The surface covered by the binder lay across helices and loops of a HEPN domain-containing protein from a Chthoniobacterales bacterium. It combined aromatic and aliphatic side chains with several acidic ones. The binder was a 69-residue miniprotein that approached it with two helices. Every structure and binding outcome described here was computed, and none was measured.

Target sequence: MKGNRDAARAWLAKGESDLAAAHLCINADIALDAAWFHCQQAVEKFLKAWLVARETQFPFVHDLGKLVSLCAGSDTHFERLRPEALALTPFAVQVRYSAEFWPTGSDANLALQAAKTIQQVVKERWPVS

Starting binder sequence: SEEDEKERQKQIKQLKKDIPKYEKELKKLIKALKKSSSKKDRKKLKKQINATTARIAIRKIVLNNLLNQ

Structure prediction before any mutation:
């Protein structure tokens, strides 16, 4: 349906904006904690874009593992993305937005690569027609 | 491309070097936490453990992806 397709493309575009922001921070070697969180936000939006394109309902879900599970319910290929999704969320939920988490440039660049892997799968598995 | 493959191999080599380094650091931090009784020191050590664990996790994932290309 045109409305769902437009909404799905909007989610995808917002995720791509997050990746661009992460890339800029990494290139400038500043705000690397923000770069990491932009990678997390991008992945959340990519997975939501795919779910919207499938007309799959999702509640107020911010847990990347849950979003992967929802996608995998319709396309089992998405189960392969669970490790990337979990690794972008710091170990144990208590460090998710921790003021003490300060990624290096290397950390942030690897987070960006993981987010791009998820983007690639979402685009390759995009529900066409 | 040949340049993409060379960069991939360079990254694989770096990840294989870094993962054991961080795993050794993690073991030291866990050992230090077991010996610590100070509330301030324990809080700092737990934060360092969480960060080091995250560094290991993301590196193992990217390494696995590169090896499976």

In the starting model, the binder's second helix made most of the contacts. Ile58 lay against target Trp36, Leu110 and Ala111, Ile61 against Pro83 and Glu84, and Val62 against Leu110. Binder Arg55 and Arg59 both paired with target Asp107, and binder Lys47 with Glu100. From the first helix, Gln11 reached target Gln113 and Leu15 reached Leu110. Each variant carried one new mutation in the binder and was compared with the template, the best design up to that point.

The p.Ile61Gln mutation was predicted to weaken binding. Glutamine still rested on target Pro83 and Glu84, and binder Asn50 and Ala57 gained contacts with target Phe91 and Ala87, respectively. A polar amide was probably a poorer partner than isoleucine for the proline ring and the hydrocarbon portion of the glutamate. The template kept Ile61.

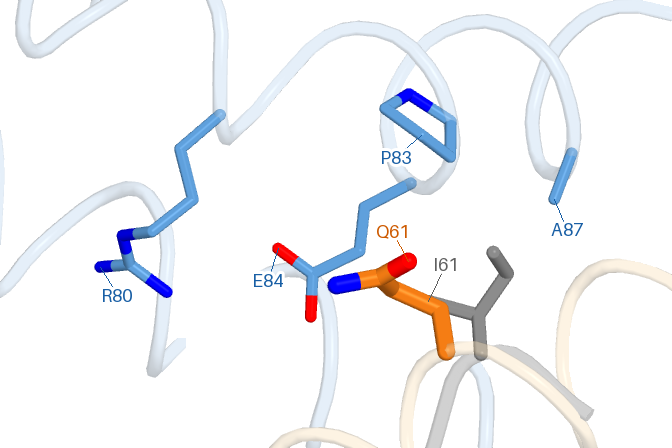
The p.Ile61Gln mutation beside target Pro83, Glu84 and Ala87, with the old side chain in gray, the new one in orange and target residues in blue. The close-ups each come from a single predicted structure, whose polar contacts are dashed; a bond that most other predictions lack is treated as absent in the text.

Against the template, the p.Leu15Ala variant was predicted to be the weaker binder. Leucine had reached from the first helix to target Leu110, whereas alanine made no lasting contact, and the hydrogen bond from binder Gln11 to target Gln113 also disappeared. The larger hydrophobic side chain apparently helped hold this helix against the target, and it was retained.

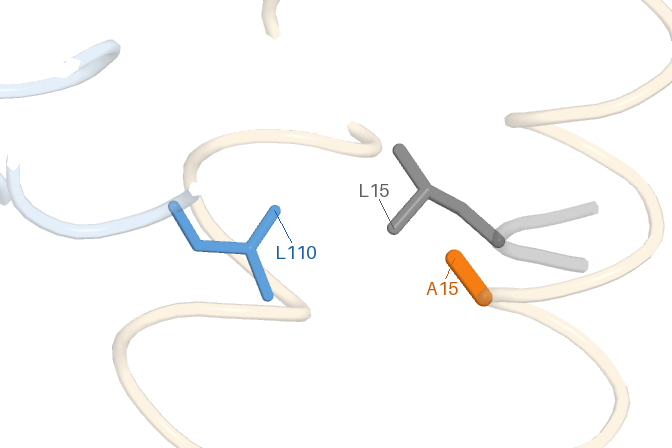
The p.Leu15Ala mutation beside target Leu110.

Introducing p.Arg55Phe raised the predicted affinity. Arginine had formed a salt bridge with target Asp107 and a hydrogen bond to the backbone of Trp102. Phenylalanine gave these up, stayed in contact with Asp107, and settled against Trp36, Phe101 and Pro103. Nearby, binder Lys47 lost its salt bridge to target Glu100, while Lys44 and Gln48 came to lie against that residue. Covering the cluster of target rings with another ring was probably worth more than the polar bonds surrendered. This variant became the template.

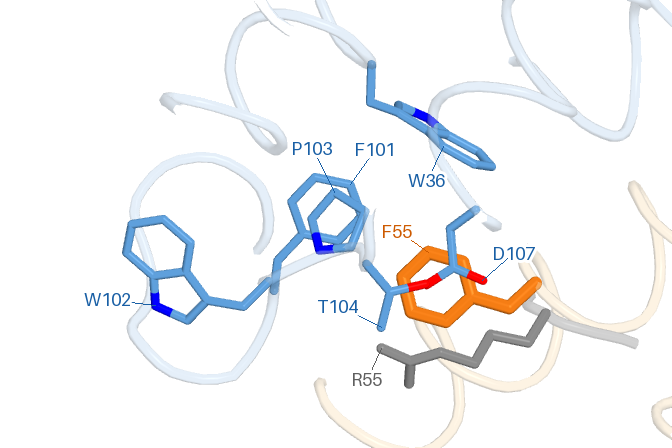
The p.Arg55Phe mutation among target Trp36, Phe101, Trp102, Pro103 and Asp107.

Predicted affinity for the p.Asn65Glu variant stayed about the same. Asparagine had hydrogen-bonded to target Glu84. Glutamate lay against Glu84 and Thr117 and hydrogen-bonded to the threonine instead, while binder Ile61 added a contact with target Ala87. These gains may have offset the cost of bringing two negative charges together. The mutation was not carried forward.

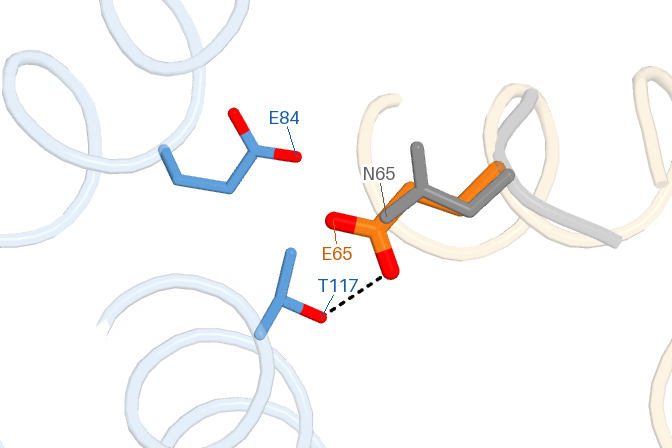
The p.Asn65Glu mutation beside target Glu84 and Thr117.

The p.Thr53Lys mutation left computed binding essentially as it was. Although position 53 lay on the second helix, neither threonine nor lysine engaged the target consistently, so the added length and charge presumably had nothing to act on. Thr53 stayed.

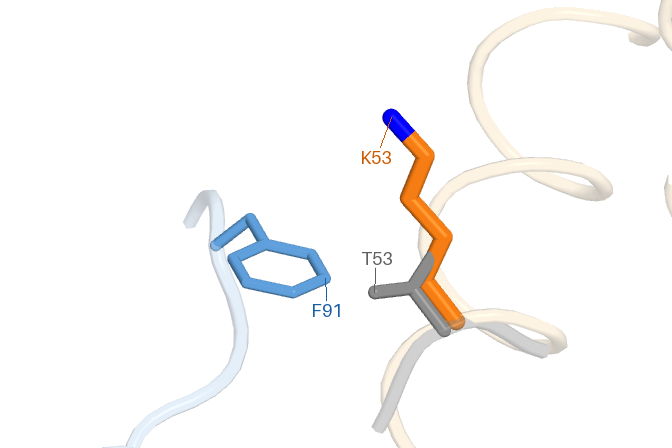
The p.Thr53Lys mutation, shown with target Phe91.

Relative to the template, the p.Tyr22Arg variant was expected to bind about equally well. Tyrosine, on the first helix, had only grazed target Thr104 and Asp107, whereas arginine formed a salt bridge with Asp107. That aspartate already had a partner in binder Arg59, and another may have added little, since charged groups give up favorable contacts with water in order to pair. The template was unchanged.

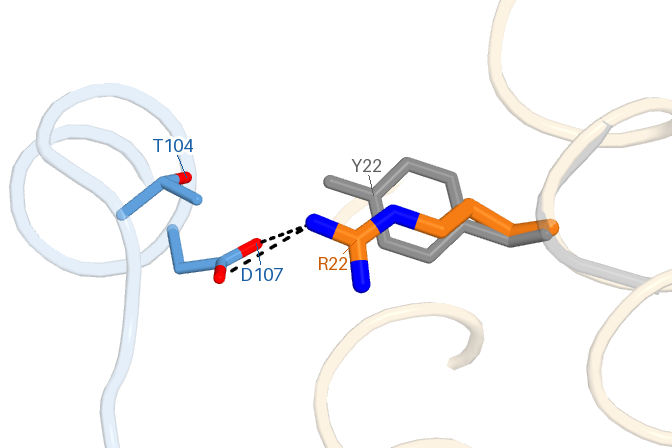
The p.Tyr22Arg mutation beside target Thr104 and Asp107.

Introducing p.Ile61Lys sharply lowered predicted binding. Isoleucine had covered target Pro83 and Glu84, but with lysine the binder could not be placed reliably, so no new contacts could be assigned. The nearby negative charge of Glu84 did not make a positive side chain welcome. Together with the glutamine result, this suggested that the site called for a nonpolar group, and lysine was discarded.

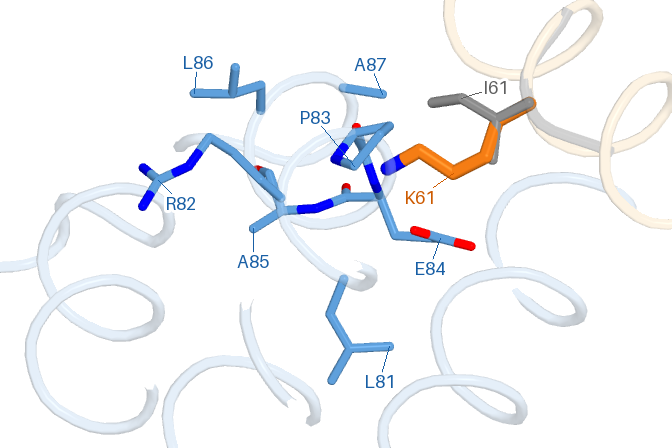
The p.Ile61Lys variant laid onto the template's pose, near target Pro83, Glu84 and Ala87.

Predicted affinity for the p.Arg59Met variant fell steeply. Arginine had hydrogen-bonded to target Ser106, paired with Asp107 and lain against Leu110. The methionine variant yielded no trustworthy model of the complex. Methionine can imitate the hydrocarbon stem of arginine but not its charged tip, so the polar bonds were probably the critical loss, particularly as position 55 no longer paired with Asp107. Arg59 was kept.

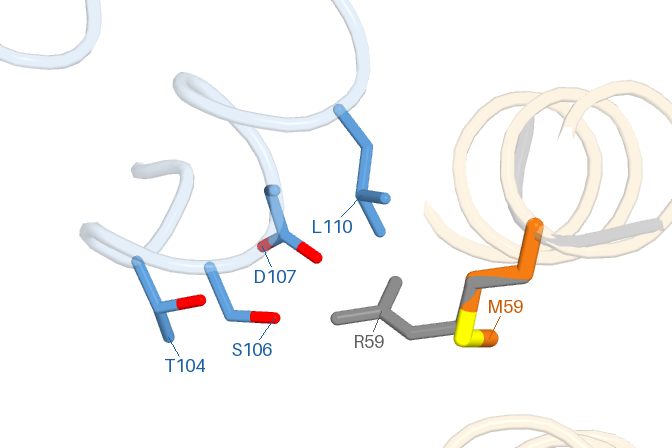
The p.Arg59Met variant laid onto the template's pose, near target Ser106, Asp107 and Leu110.

The p.Ile58Tyr mutation greatly weakened binding in the prediction. Isoleucine had fitted among target Trp36, Leu110 and Ala111. With tyrosine the binder shifted, and the ring lay against Pro83, Glu84, Ala87, Leu110 and Ala114. Binder Leu15 lost hold of target Leu110, and Lys44 and Lys47 left Glu100. Binder Gln14 and Asp18 now reached target Ser106, but Asp18 also came close to the like charge of Asp107. The ring was probably too bulky for the original site, and the template kept Ile58.

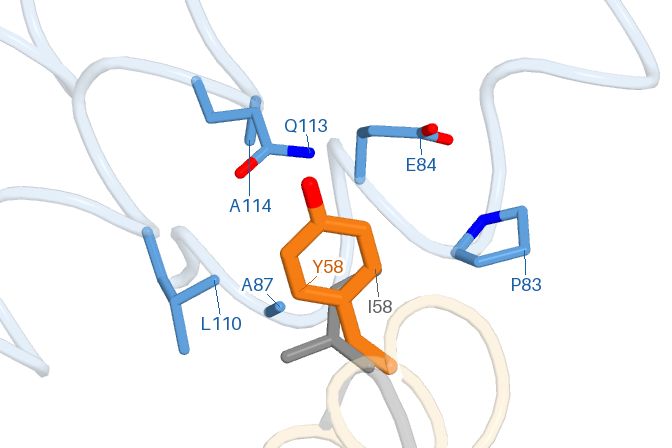
The p.Ile58Tyr mutation with the old binder laid onto the new pose, near target Pro83, Glu84, Ala87, Leu110 and Ala114.

Compared with the template, the p.Ile61Val variant was predicted to be the stronger binder. Valine touched the same target residues as isoleucine, Pro83 and Glu84, so the contacts alone did not explain the gain. Unlike glutamine and lysine, it preserved a branched, nonpolar side chain, and being one carbon smaller than isoleucine it may have let the helix sit more comfortably. This variant, carrying Phe55 and Val61, became the template.

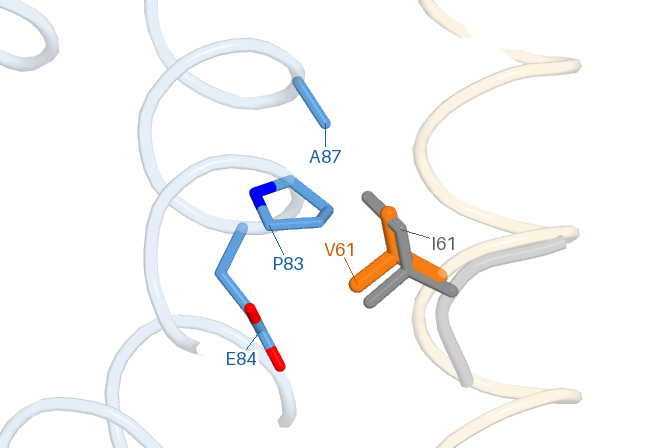
The p.Ile61Val mutation beside target Pro83, Glu84 and Ala87.

Introducing p.Phe55Pro reduced the computed affinity. Proline kept the contact with target Asp107 but lost those with Trp36, Phe101 and Pro103. Binder Ala54 came up against Trp36 and Phe101, while Lys44 and Gln48 parted from target Glu100. The small alanine was probably a poor substitute for the aromatic ring, and proline, which lacks a backbone amide hydrogen, may also have strained the helix. Phe55 remained.

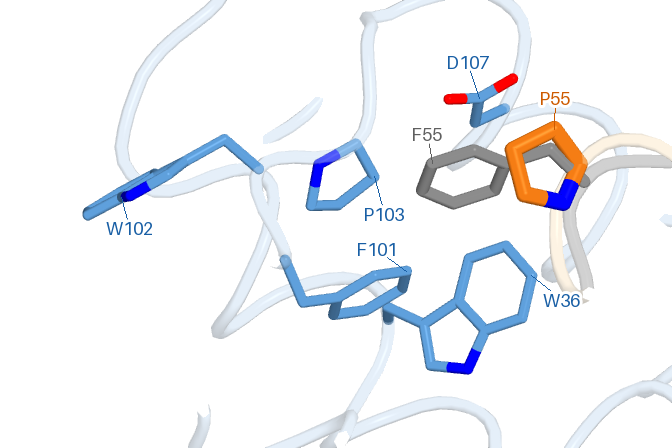
The p.Phe55Pro mutation among target Trp36, Phe101, Pro103 and Asp107.

Predicted affinity for the p.Lys47Arg variant was little changed. Both side chains lay against target Glu100 without forming a salt bridge. Exchanging one long, positive residue for another preserved both the chemistry and the contact, and the mutation was not adopted.

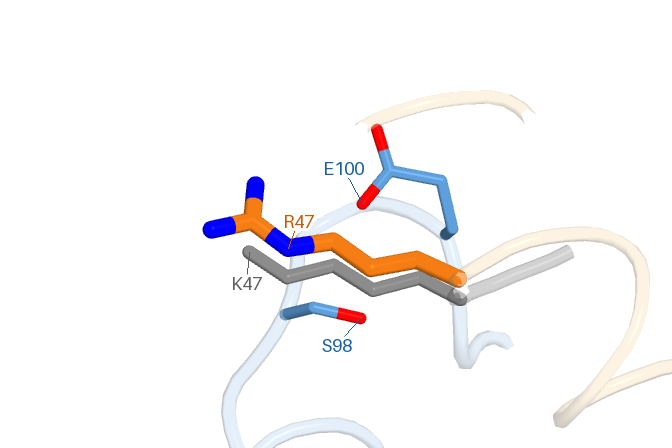
The p.Lys47Arg mutation beside target Ser98 and Glu100.

The p.Asn65Gly mutation had no appreciable effect on modelled binding. Glycine removed the hydrogen bond to target Glu84 and made no regular contact in its place. Since asparagine, glutamate and glycine all fared alike, this bond near the end of the helix probably contributed little. The template retained Asn65.

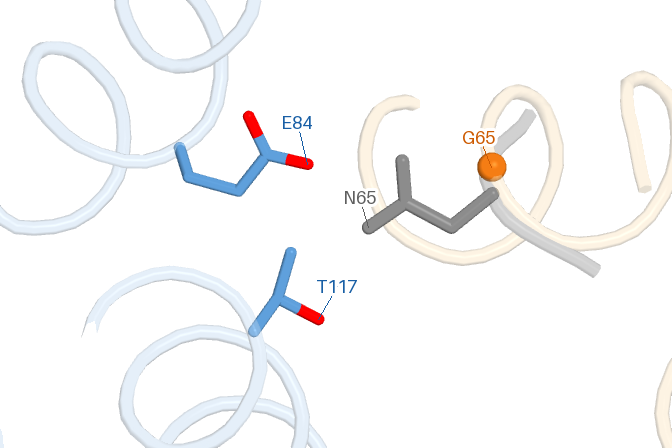
The p.Asn65Gly mutation, shown with target Glu84 and Thr117.

Beside the template, the p.Gln48Met variant was predicted to be a comparable binder. Methionine rested on target Glu100 as glutamine had. The two residues are similar in length, and the contact seemed not to depend on the amide. Gln48 was left in place.

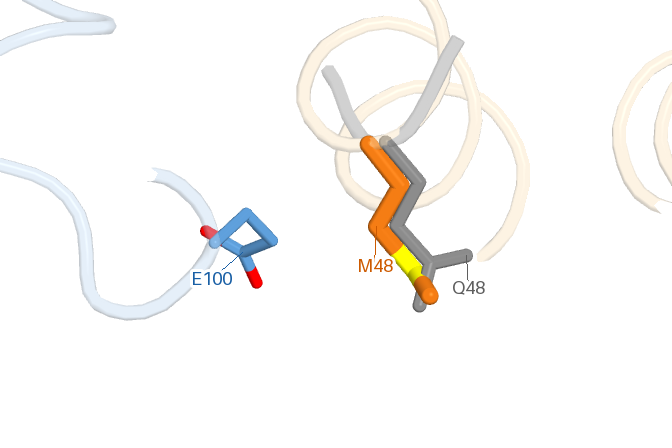
The p.Gln48Met mutation beside target Glu100.

Introducing p.Ile58Ala severely lowered predicted binding. Isoleucine had filled the space bounded by target Trp36, Leu110 and Ala111, and with alanine no dependable bound arrangement emerged. A methyl group presumably left this hydrophobic site underfilled. Taken with the tyrosine variant, the result pointed to a narrow range of acceptable sizes, and Ile58 was again kept.

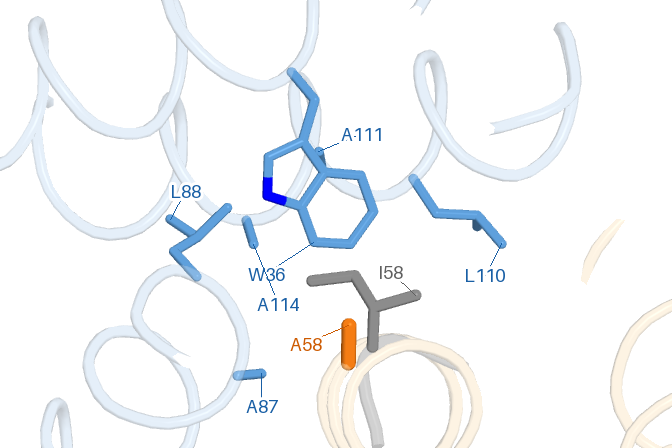
The p.Ile58Ala variant laid onto the template's pose, near target Trp36, Leu88, Leu110 and Ala111.

Predicted affinity for the p.Lys47Tyr variant held roughly level. Where lysine had touched only target Glu100, tyrosine spread across Gln94, Val95, Ser98 and Glu100. Binder Ile58 gained a contact with target Ala87, and binder Ala54 lost one with Phe91. The broader footprint on this largely polar stretch apparently brought no net benefit, and the template stood.

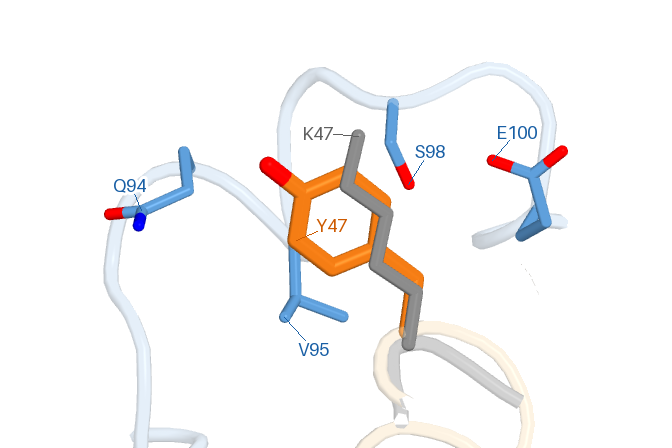
The p.Lys47Tyr mutation beside target Gln94, Val95, Ser98 and Glu100.

The p.Lys47Gly mutation was predicted to strengthen binding. Glycine only brushed target Glu100, on which lysine had rested, and binder Ala54 lost its contact with target Phe91. The contacts did not account for the improvement. Lysine, arginine and tyrosine are all large and had performed alike, so removing the side chain may have relieved slight crowding against the target loop. This variant became the template.

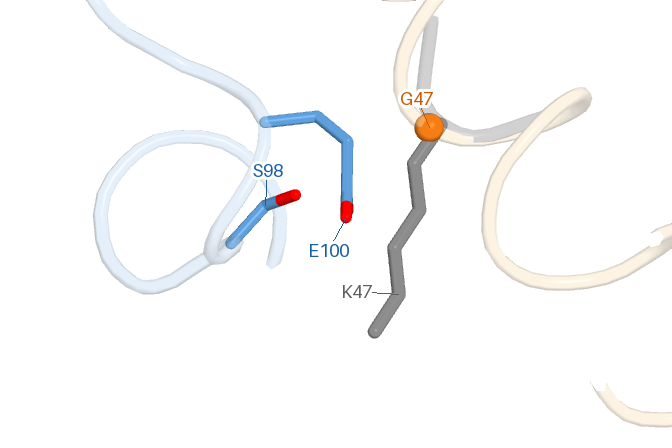
The p.Lys47Gly mutation, shown with target Ser98 and Glu100.

The best design overall thus combined p.Arg55Phe, p.Ile61Val and p.Lys47Gly. It was predicted to bind far better than the starting design, and its interface was modelled with confidence.

Final binder sequence: SEEDEKERQKQIKQLKKDIPKYEKELKKLIKALKKSSSKKDRKKLKGQINATTAFIAIRKVVLNNLLNQ

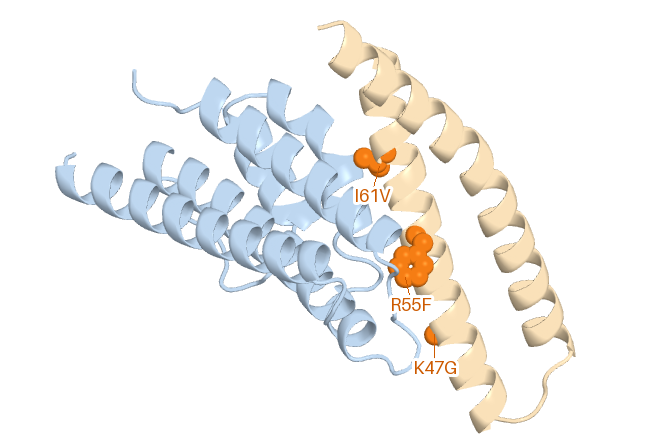
The whole final complex, with the target in pale blue, the binder in pale orange and the side chains that differ from the start as orange spheres.

For this target, the predictions favored a hydrophobic core along the binder's second helix, secured by a well-placed charge. Position 58 needed a medium-sized aliphatic side chain, isoleucine, against target Trp36, Leu88, Leu110 and Ala111. Position 55 did best with an aromatic ring against target Trp36, Phe101 and Pro103, and position 61 with a small, branched, nonpolar residue over Pro83 and Glu84. Binder Arg59 supplied the bonds to target Ser106 and Asp107, while Leu15 brought the first helix onto Leu110. At the margins, binder positions 22, 48, 53 and 65 tolerated the substitutions tried, and position 47 did best with no side chain at all.

The predictions argued against shrinking Leu15 or Ile58 to alanine, putting a bulky ring at 58, placing a polar or charged residue at 61, removing the charged tip at 59, or inserting proline at 55. They did not reward extra peripheral contacts or another salt bridge to target Asp107. What they favored was side chains of the right size and chemistry at the center of the interface.